# Minibinder variants against a halobacterial SWIM zinc finger protein

The target is a SWIM zinc finger family protein from Halobacteria.

Target sequence: MSRAERSWQPSNDLPGTVGGPSTLSMPDDWTLSTPWQRAQQESDDGGAINDAERIVSLSDGDDYHRVLWALKSRTLVAECDCQGYHYSDGWCAHVASLWWQWVRGQIVVAHLDTGREYPAPPAWLRLDDDPTAYDHLPPAQLDAYLACDLGSFGVREFARYTDRAAGTIGNLLTDARKKTEGRL

Starting binder sequence: DSLNFLLLLKIGLELNELYSDDPEKKAIRLKMLIAGVIAKVGEILSNPKALAEFSPEQRERIRELYRQIRESTDPEEKKRLAIQIIEVILER

Backbone model:
């Protein structure tokens, strides 16, 4: 029930993760580092605790860790209670495992502000607060615009993917195009 | 940070095939990852500070690849272009 009940707090304004986790680093030759190899190779026997937190229990390490993994505003909130996350130059195996699970469709990730669930990383996702070319768009309009106008989703396809009416997506795109006119 | 996110997207694109048992879900994930690449490159191209980090030759290559990926209608071509554009950006 109450393992590491208060190891870290997702509601504490998430300041360590608004700018993203530790600077991500990869080997120069694109050979996966040990944490990414573990994440790719080991199964995770953990699961969600709540909308913001999960247990990650990788098969070869057998240590479980409490991991913050959620969306807030436009960023990924990612933190692990392991020492590797706090002292290495990149993501630990536990956080990297959740990225793999997400891109492979094995988990959904909740947005803490809206309650919306994302079965894949959204196109608007960023790891920092730097201003972007798309800051003029409200979140729902941005989501549709990036997926449909810049990406390759059809309106009905994206509506189905997001559990929305096609008319709603159409209206969001109309508004987004109007607000984007003259900015690109 | 945009560079770090592009690296995450490249990793997702290159290994997506290994674990995709459902063709519709695989196609949706591919579309989302590619949309993320297009969005991030668009942000770089719209930001003079970001562009200043690249040589004129790199900027021209990035713009050309960006045009190609936006005009393509072939998902596999879009995937290849997305990976190429990331590689140019990360090599600077």
């Amino acid at each position: 029930m109450s393992r590491a009940e208060r190891s870290w707090q997702p509601s504490n304004d998430l300041p360590g993760t608004v700018g993203g986790p530790s600077t991500l680093s990869m080997p120069d030759d694109w050979t996966l580092s040990t944490p990414w190899q573990r994440a790719q190779q080991e199964s995770d026997d953990g699961g969600a605790i709540n909308d913001a937190e999960r247990i990650v229990s990788l098969s070869d390490g057998d240590d479980y860790h409490r991991v913050l993994w959620a969306l807030k505003s436009r960023t990924l909130v990612a933190e692990c209670d392991c020492q590797g996350y706090h002292y290495s130059d990149g993501w630990c195996a536990h956080v990297a495992s959740l990225w793999w699970q997400w891109v492979r469709g094995q988990i959904v990730v909740a947005h803490l502000d809206t309650g919306r669930e994302y079965p894949a990383p959204p196109a608007w996702l960023r790891l920092d607060d730097d201003p972007t070319a798309y800051d003029h768009l409200p979140p729902a309009q941005l989501d549709a615009y990036l997926a449909c106008d810049l990406g390759s989703f059809g309106v009905r396809e994206f509506a189905r993917y997001t559990d929305r009416a096609a008319g709603t997506i159409g209206n969001l795109l109309t508004d987004a195009r109007k607000k984007t006119e003259g900015r690109l | 940070d945009s560079l770090n996110f592009l690296l995450l997207l490249k990793i997702g694109l290159e290994l997506n095939e290994l674990y995709s048992d459902d063709p519709e879900k695989k196609a949706i994930r591919l579309k989302m990852l590619i949309a993320g690449v297009i969005a991030k490159v668009g942000e770089i191209l719209s930001n003079p500070k970001a562009l200043a980090e690249f040589s004129p030759e790199q900027r021209e290559r990035i713009r050309e690849l960006y045009r190609q990926i936006r005009e393509s209608t072939d998902p596999e071509e879009k995937k290849r272009l997305a990976i190429q554009i990331i590689e140019v950006i990360l090599e600077r």

All structures and binding changes described here are computational predictions, not experimental observations.

1. The first design makes the mutation M32G in helix 2 of the starting binder, which serves as the initial baseline. M32 lies against target A120, P122, F153 and Y161. Binding-wise, the M32G variant is predicted to be severely impaired, and the baseline stays. The variant cannot be placed reliably on the target, probably because glycine leaves empty the nonpolar space that methionine fits.

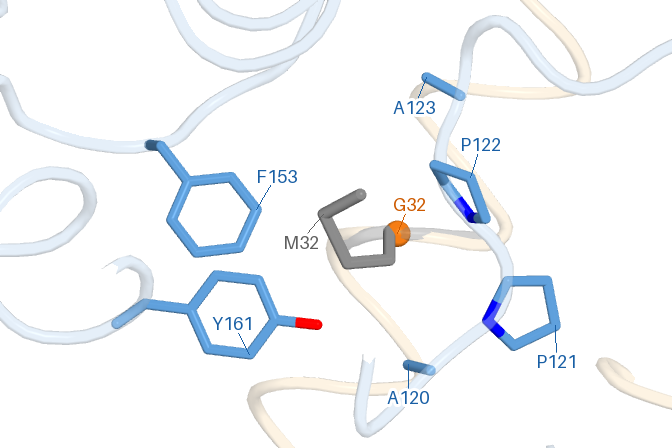
M32G laid onto the baseline pose near target A120, P122, F153 and Y161, with the old side chain gray, the new residue orange and target residues blue. In every panel, a dashed line is a polar contact in that particular model; some don't hold up in repeat predictions, and the text doesn't count them.

2. M32D puts a short acidic side chain in place of the same methionine, next to target A120, P122, F153 and Y161. The predicted verdict on M32D is a large loss, so methionine remains. No dependable bound structure emerges. A carboxylate is costly to strip of water, and these largely nonpolar neighbors likely offer little in return.

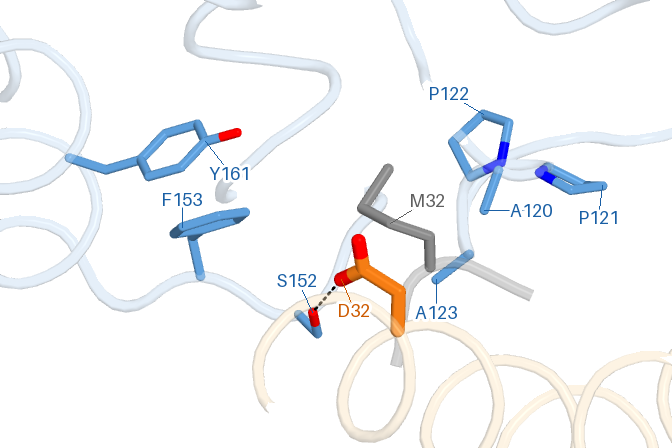
M32D with target A120, P122, F153 and Y161.

3. K31R changes a helix 2 lysine that rests on target F153 and forms a salt bridge with target E157. In our computational screen, K31R is predicted to weaken binding greatly, and it is dropped. The binder's placement is too uncertain to assign new contacts. Since the positive charge is preserved, the trouble may be the size or shape of arginine's guanidinium group.

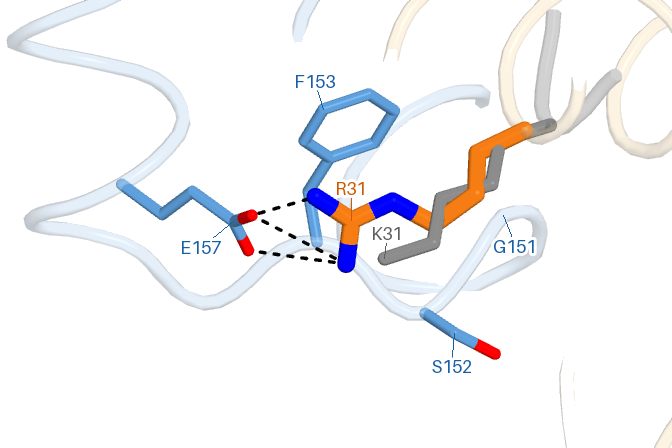
K31R with target G151, S152, F153 and E157.

4. N4T replaces an asparagine near the start of binder helix 1 that touches target L24. In terms of predicted binding, the N4T variant is improved, and it becomes the baseline. T4 has no consistent target contact, but elsewhere binder M32 gains target P119, binder R70 gains target L150 and binder K78 gains target S152. The benefit may come indirectly from how the binder settles, as contacts at position 4 do not explain it.

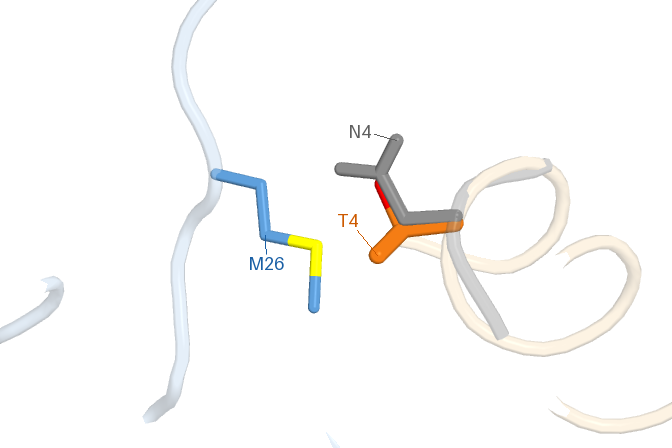
N4T near target M26, with the earlier binder laid onto the new pose.

5. L7R alters a helix 1 leucine that, in the N4T baseline, sits against target W30. The computed verdict on L7R is a loss, and leucine stays. R7 only grazes target M26 and W30, while binder D1 picks up a backbone hydrogen bond to target D128. A charged side chain is probably a poorer partner than leucine for this hydrophobic patch.

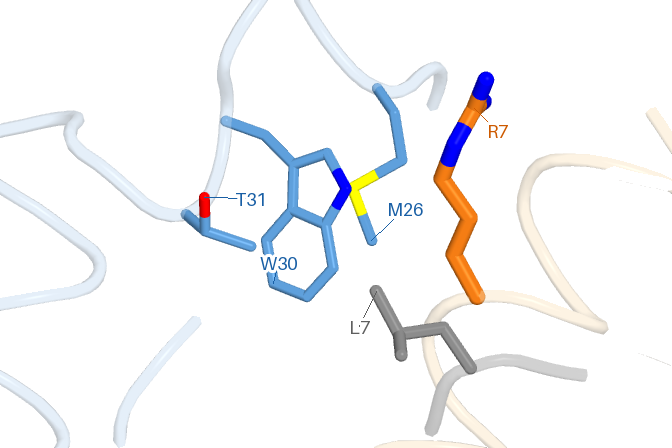
L7R with target M26, W30 and T31.

6. I28T exchanges a helix 2 isoleucine that contacts target Y161 for a smaller, more polar residue. Our screen predicts that I28T weakens binding sharply, so it is not kept. T28 still reaches Y161 and also touches target F153, while binder R70 loses target L150. The local contacts do not account for so large a drop, though a hydroxyl may be poorly accommodated against the two aromatic rings.

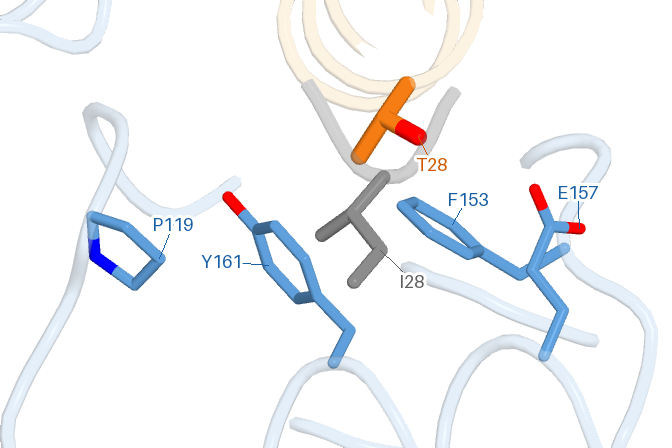
I28T with target P119, F153, E157 and Y161.

7. L8F puts an aromatic ring at a helix 1 position where leucine meets target W36 and W99. Binding-wise, the L8F variant is modelled as improved, and the baseline now carries N4T and L8F. F8 keeps both tryptophans and adds target W100. Binder T4 gains target W36, and binder F5 gains target W36 and W91 while leaving L125. The broader side chain likely fills this tryptophan cluster more completely.

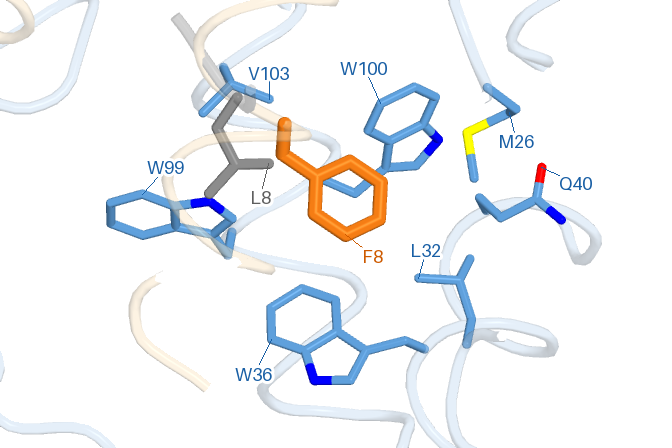
L8F with target M26, W36, W99, W100 and V103.

8. F5W enlarges a helix 1 ring that touches target W36, W91, W99 and L127. The predicted verdict on F5W is a heavy loss, and the baseline is unchanged. Binder W5 lies against target W99, P121, L125 and L127, and the binder shifts. Its F8 gains target M26, W30 and V103, but its L3, T4 and L7 lose target W30, W36 and M26, respectively. The indole may be too bulky to sit where phenylalanine does, displacing the start of the helix.

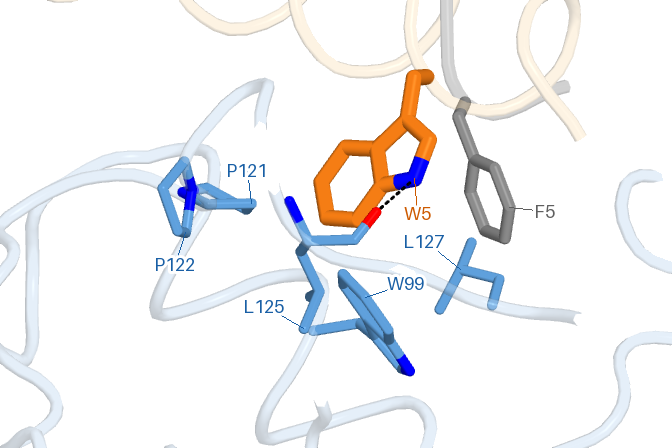
F5W with target W99, P121, L125 and L127, the earlier binder laid onto the new pose.

9. K40Y replaces a helix 2 lysine that hydrogen-bonds to the backbone of target L125. In the screen, K40Y is predicted to weaken binding, and lysine is retained. Y40 leans on target R126 without making that bond. Binder E43 gains a salt bridge to R126 and binder L18 reaches target P21, but binder F5 loses target W36 and W91, and binder K31 loses target S152. The new interactions apparently do not make up for the lost bond and packing.

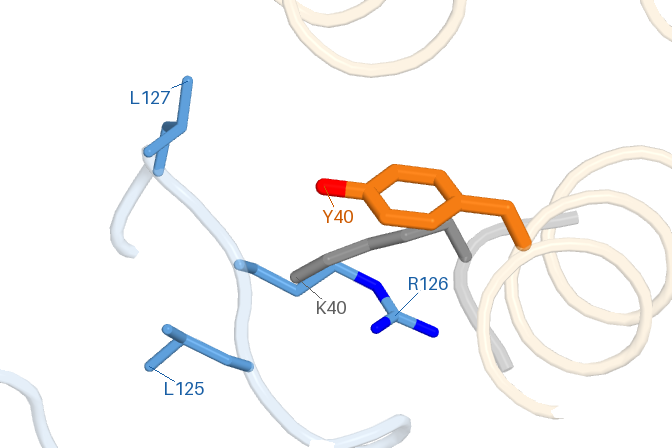
K40Y with target L125, R126 and L127.

10. M32F returns to the helix 2 methionine, which in this baseline contacts target Y118, P119, A120 and F153. For predicted binding, the M32F variant is strongly impaired, and it is set aside. F32 keeps all of these neighbors and adds target Y161, while binder E43 loses target Y134. The contacts alone give little reason for the drop. Together with the glycine and aspartate results, it suggests that the site needs methionine's slim, flexible shape as well as its hydrophobicity.

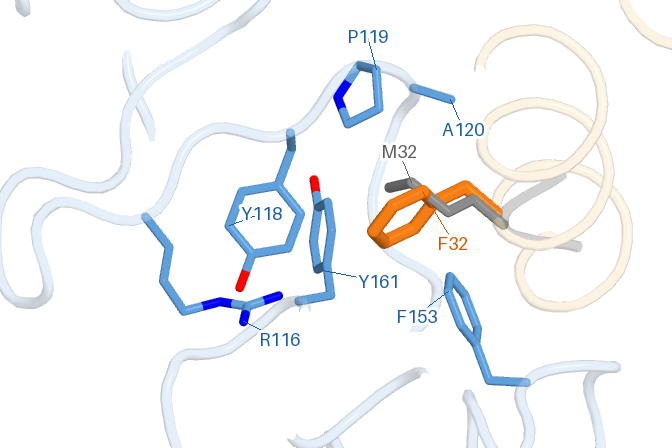
M32F with target Y118, P119, A120, F153 and Y161.

11. R29K changes a helix 2 arginine that hydrogen-bonds to the backbone of target V103 and P119 and rests on target G105. The computed verdict on R29K is a large loss, so arginine stays. The model finds no trustworthy arrangement for this complex. A guanidinium group can bridge separate backbone carbonyls, and lysine's single amine probably cannot span the same pair.

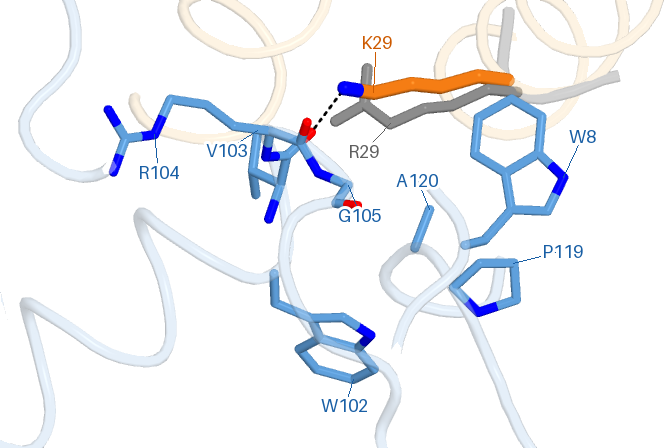
R29K with target V103, R104, G105 and P119.

12. G12W places a tryptophan in helix 1 where glycine only brushes target V103. Our computational screen predicts much weaker binding for G12W, and the baseline keeps glycine. With no reliable pose, the new contacts are unknown. One plausible reading is that the helix passes too close to the target here to admit an indole, so sparse contact need not mean spare room.

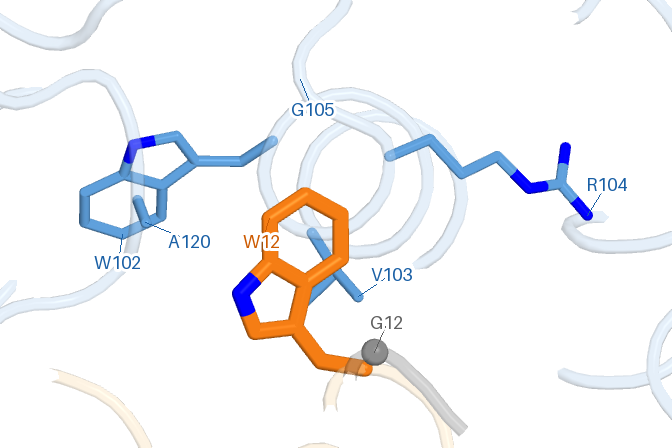
G12W with target W102, V103, R104 and G105.

13. F8V puts a small branched residue in place of the helix 1 ring that sits among target W36, W99 and W100. Binding-wise, the F8V variant is expected to be greatly impaired, and F8 remains. V8 touches target M26, W30 and W99 in a shifted pose. Binder T4 and F5 both lose target W36 and binder L3 loses target W30, while F5 moves onto target P121 and L125. The order at position 8, phenylalanine above leucine and far above valine, suggests that the cluster favors a large hydrophobic surface.

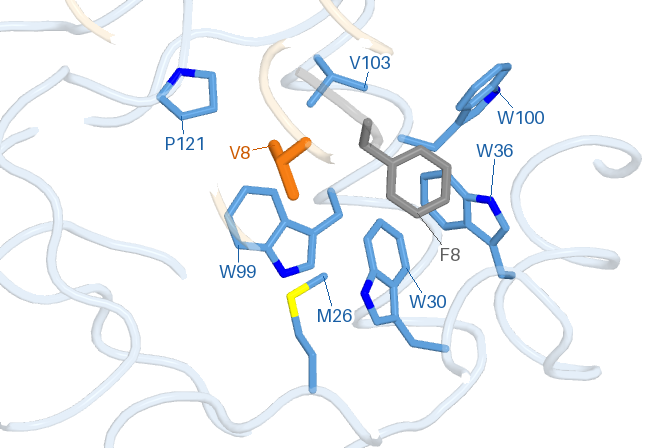
F8V with target M26, W30, W36, W99 and W100.

14. K78R alters a lysine in binder helix 5 that lies against target S152. The modelled verdict on K78R is a large loss, and the mutation is not carried forward. R78 instead hydrogen-bonds to the backbone of target L150, and binder K31 loses its packing against target E157. Arginine may disturb the fit around this target loop, but these modest changes do not clearly explain the size of the effect.

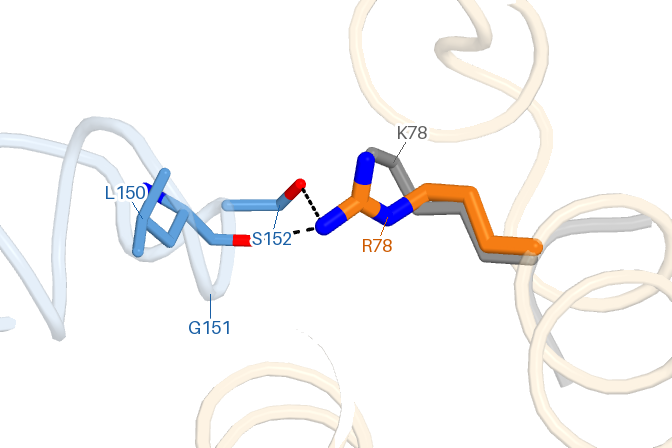
K78R with target L150, G151 and S152.

15. L15E introduces an acid in helix 1, replacing a leucine that has no persistent target contact in the current baseline. In our screen, L15E is predicted to strengthen binding, and it joins N4T and L8F in the baseline. E15 lies along target R104 and forms a salt bridge with it. The binder also repositions: T4 and F5 leave target W36, T4 takes over from L3 on target W30, and F5 gains target P121 and A123. The new charge pair is the likely benefit, although the shift may contribute.

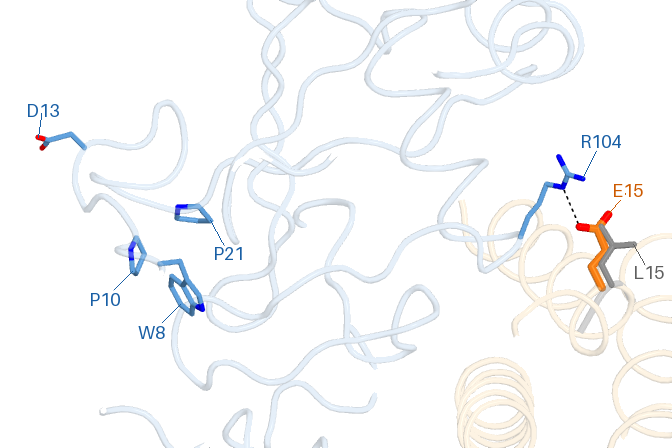
L15E with target W8, P10, D13, P21 and R104.

16. This design makes R29K in the baseline containing E15, where binder R29 hydrogen-bonds to the backbone of target V103 and P119 and also presses against P119. As for predicted binding, the R29K variant is impaired, though less severely than in design 11, and arginine is kept. K29 holds the V103 bond and touches target R104 and G105, but loses P119. The pose moves, returning binder T4 to target W36 and binder F5 to target W36 and W91, at the expense of their contacts with W30, P121 and A123. This supports the inference that arginine matters for bridging two backbone sites.

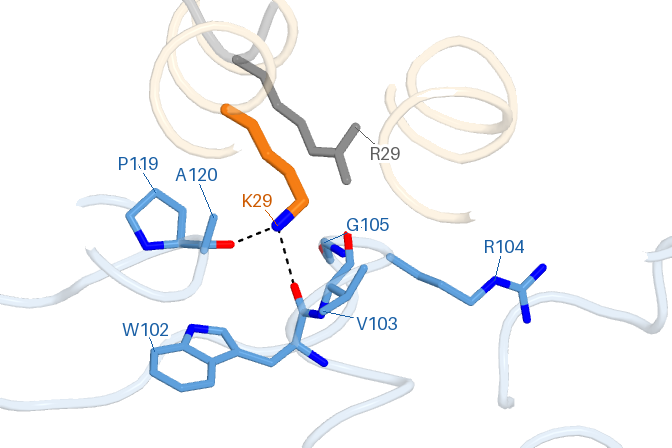
R29K with target W102, V103, R104, G105 and P119.

The best design overall is design 15, which carries N4T, L8F and L15E. It ranks far above the starting binder in predicted binding, and its interface is modelled with confidence.

Final binder sequence: DSLTFLLFLKIGLEENELYSDDPEKKAIRLKMLIAGVIAKVGEILSNPKALAEFSPEQRERIRELYRQIRESTDPEEKKRLAIQIIEVILER

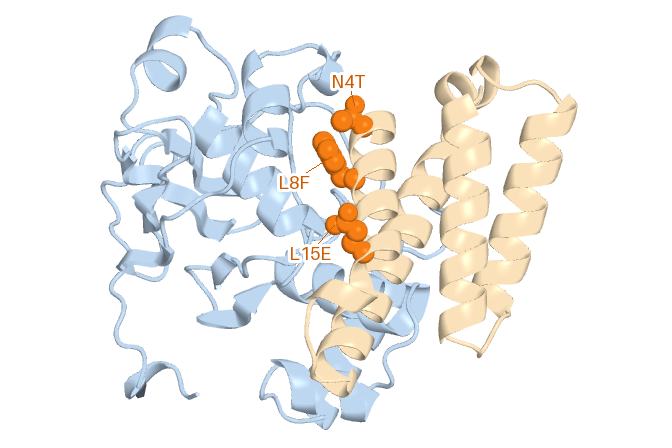
The whole final complex, with the target pale blue, the binder pale orange and the side chains that differ from the start as orange spheres.

The predictions favor a binder whose first helix covers the target's tryptophan-rich surface with well-fitted hydrophobic groups. Phenylalanine is the best residue tried at position 8, where it finally contacts target M26, W30, W36, W99, W100 and V103. Position 5 prefers phenylalanine to tryptophan, and binder I11, which is not varied, adds contact with target W100 and V103. Glutamate at position 15 pairs with target R104. Threonine is favored over asparagine at position 4, for reasons that remain unclear.

On helix 2, the predictions favor isoleucine at 28 and methionine at 32, which together cover target Y118, P119, F153 and Y161. The polar anchors are arginine at 29 for the backbone of target V103 and P119, lysine at 31 for target E157, and lysine at 40 for the target loop backbone, at A123 in the final pose. Binder I38, A39 and E43 extend the interface to target L150 and T132 through Y134, but their preferences are untested.

The predictions argue against shrinking or adding polarity to the hydrophobic residues at binder positions 7, 8, 28 and 32 in the ways tried here, and against adding bulky rings at 5, 12, 32 and 40. They also disfavor swapping lysine and arginine at 29, 31 and 78, where the shape of the side chain appears to matter even when its charge is preserved.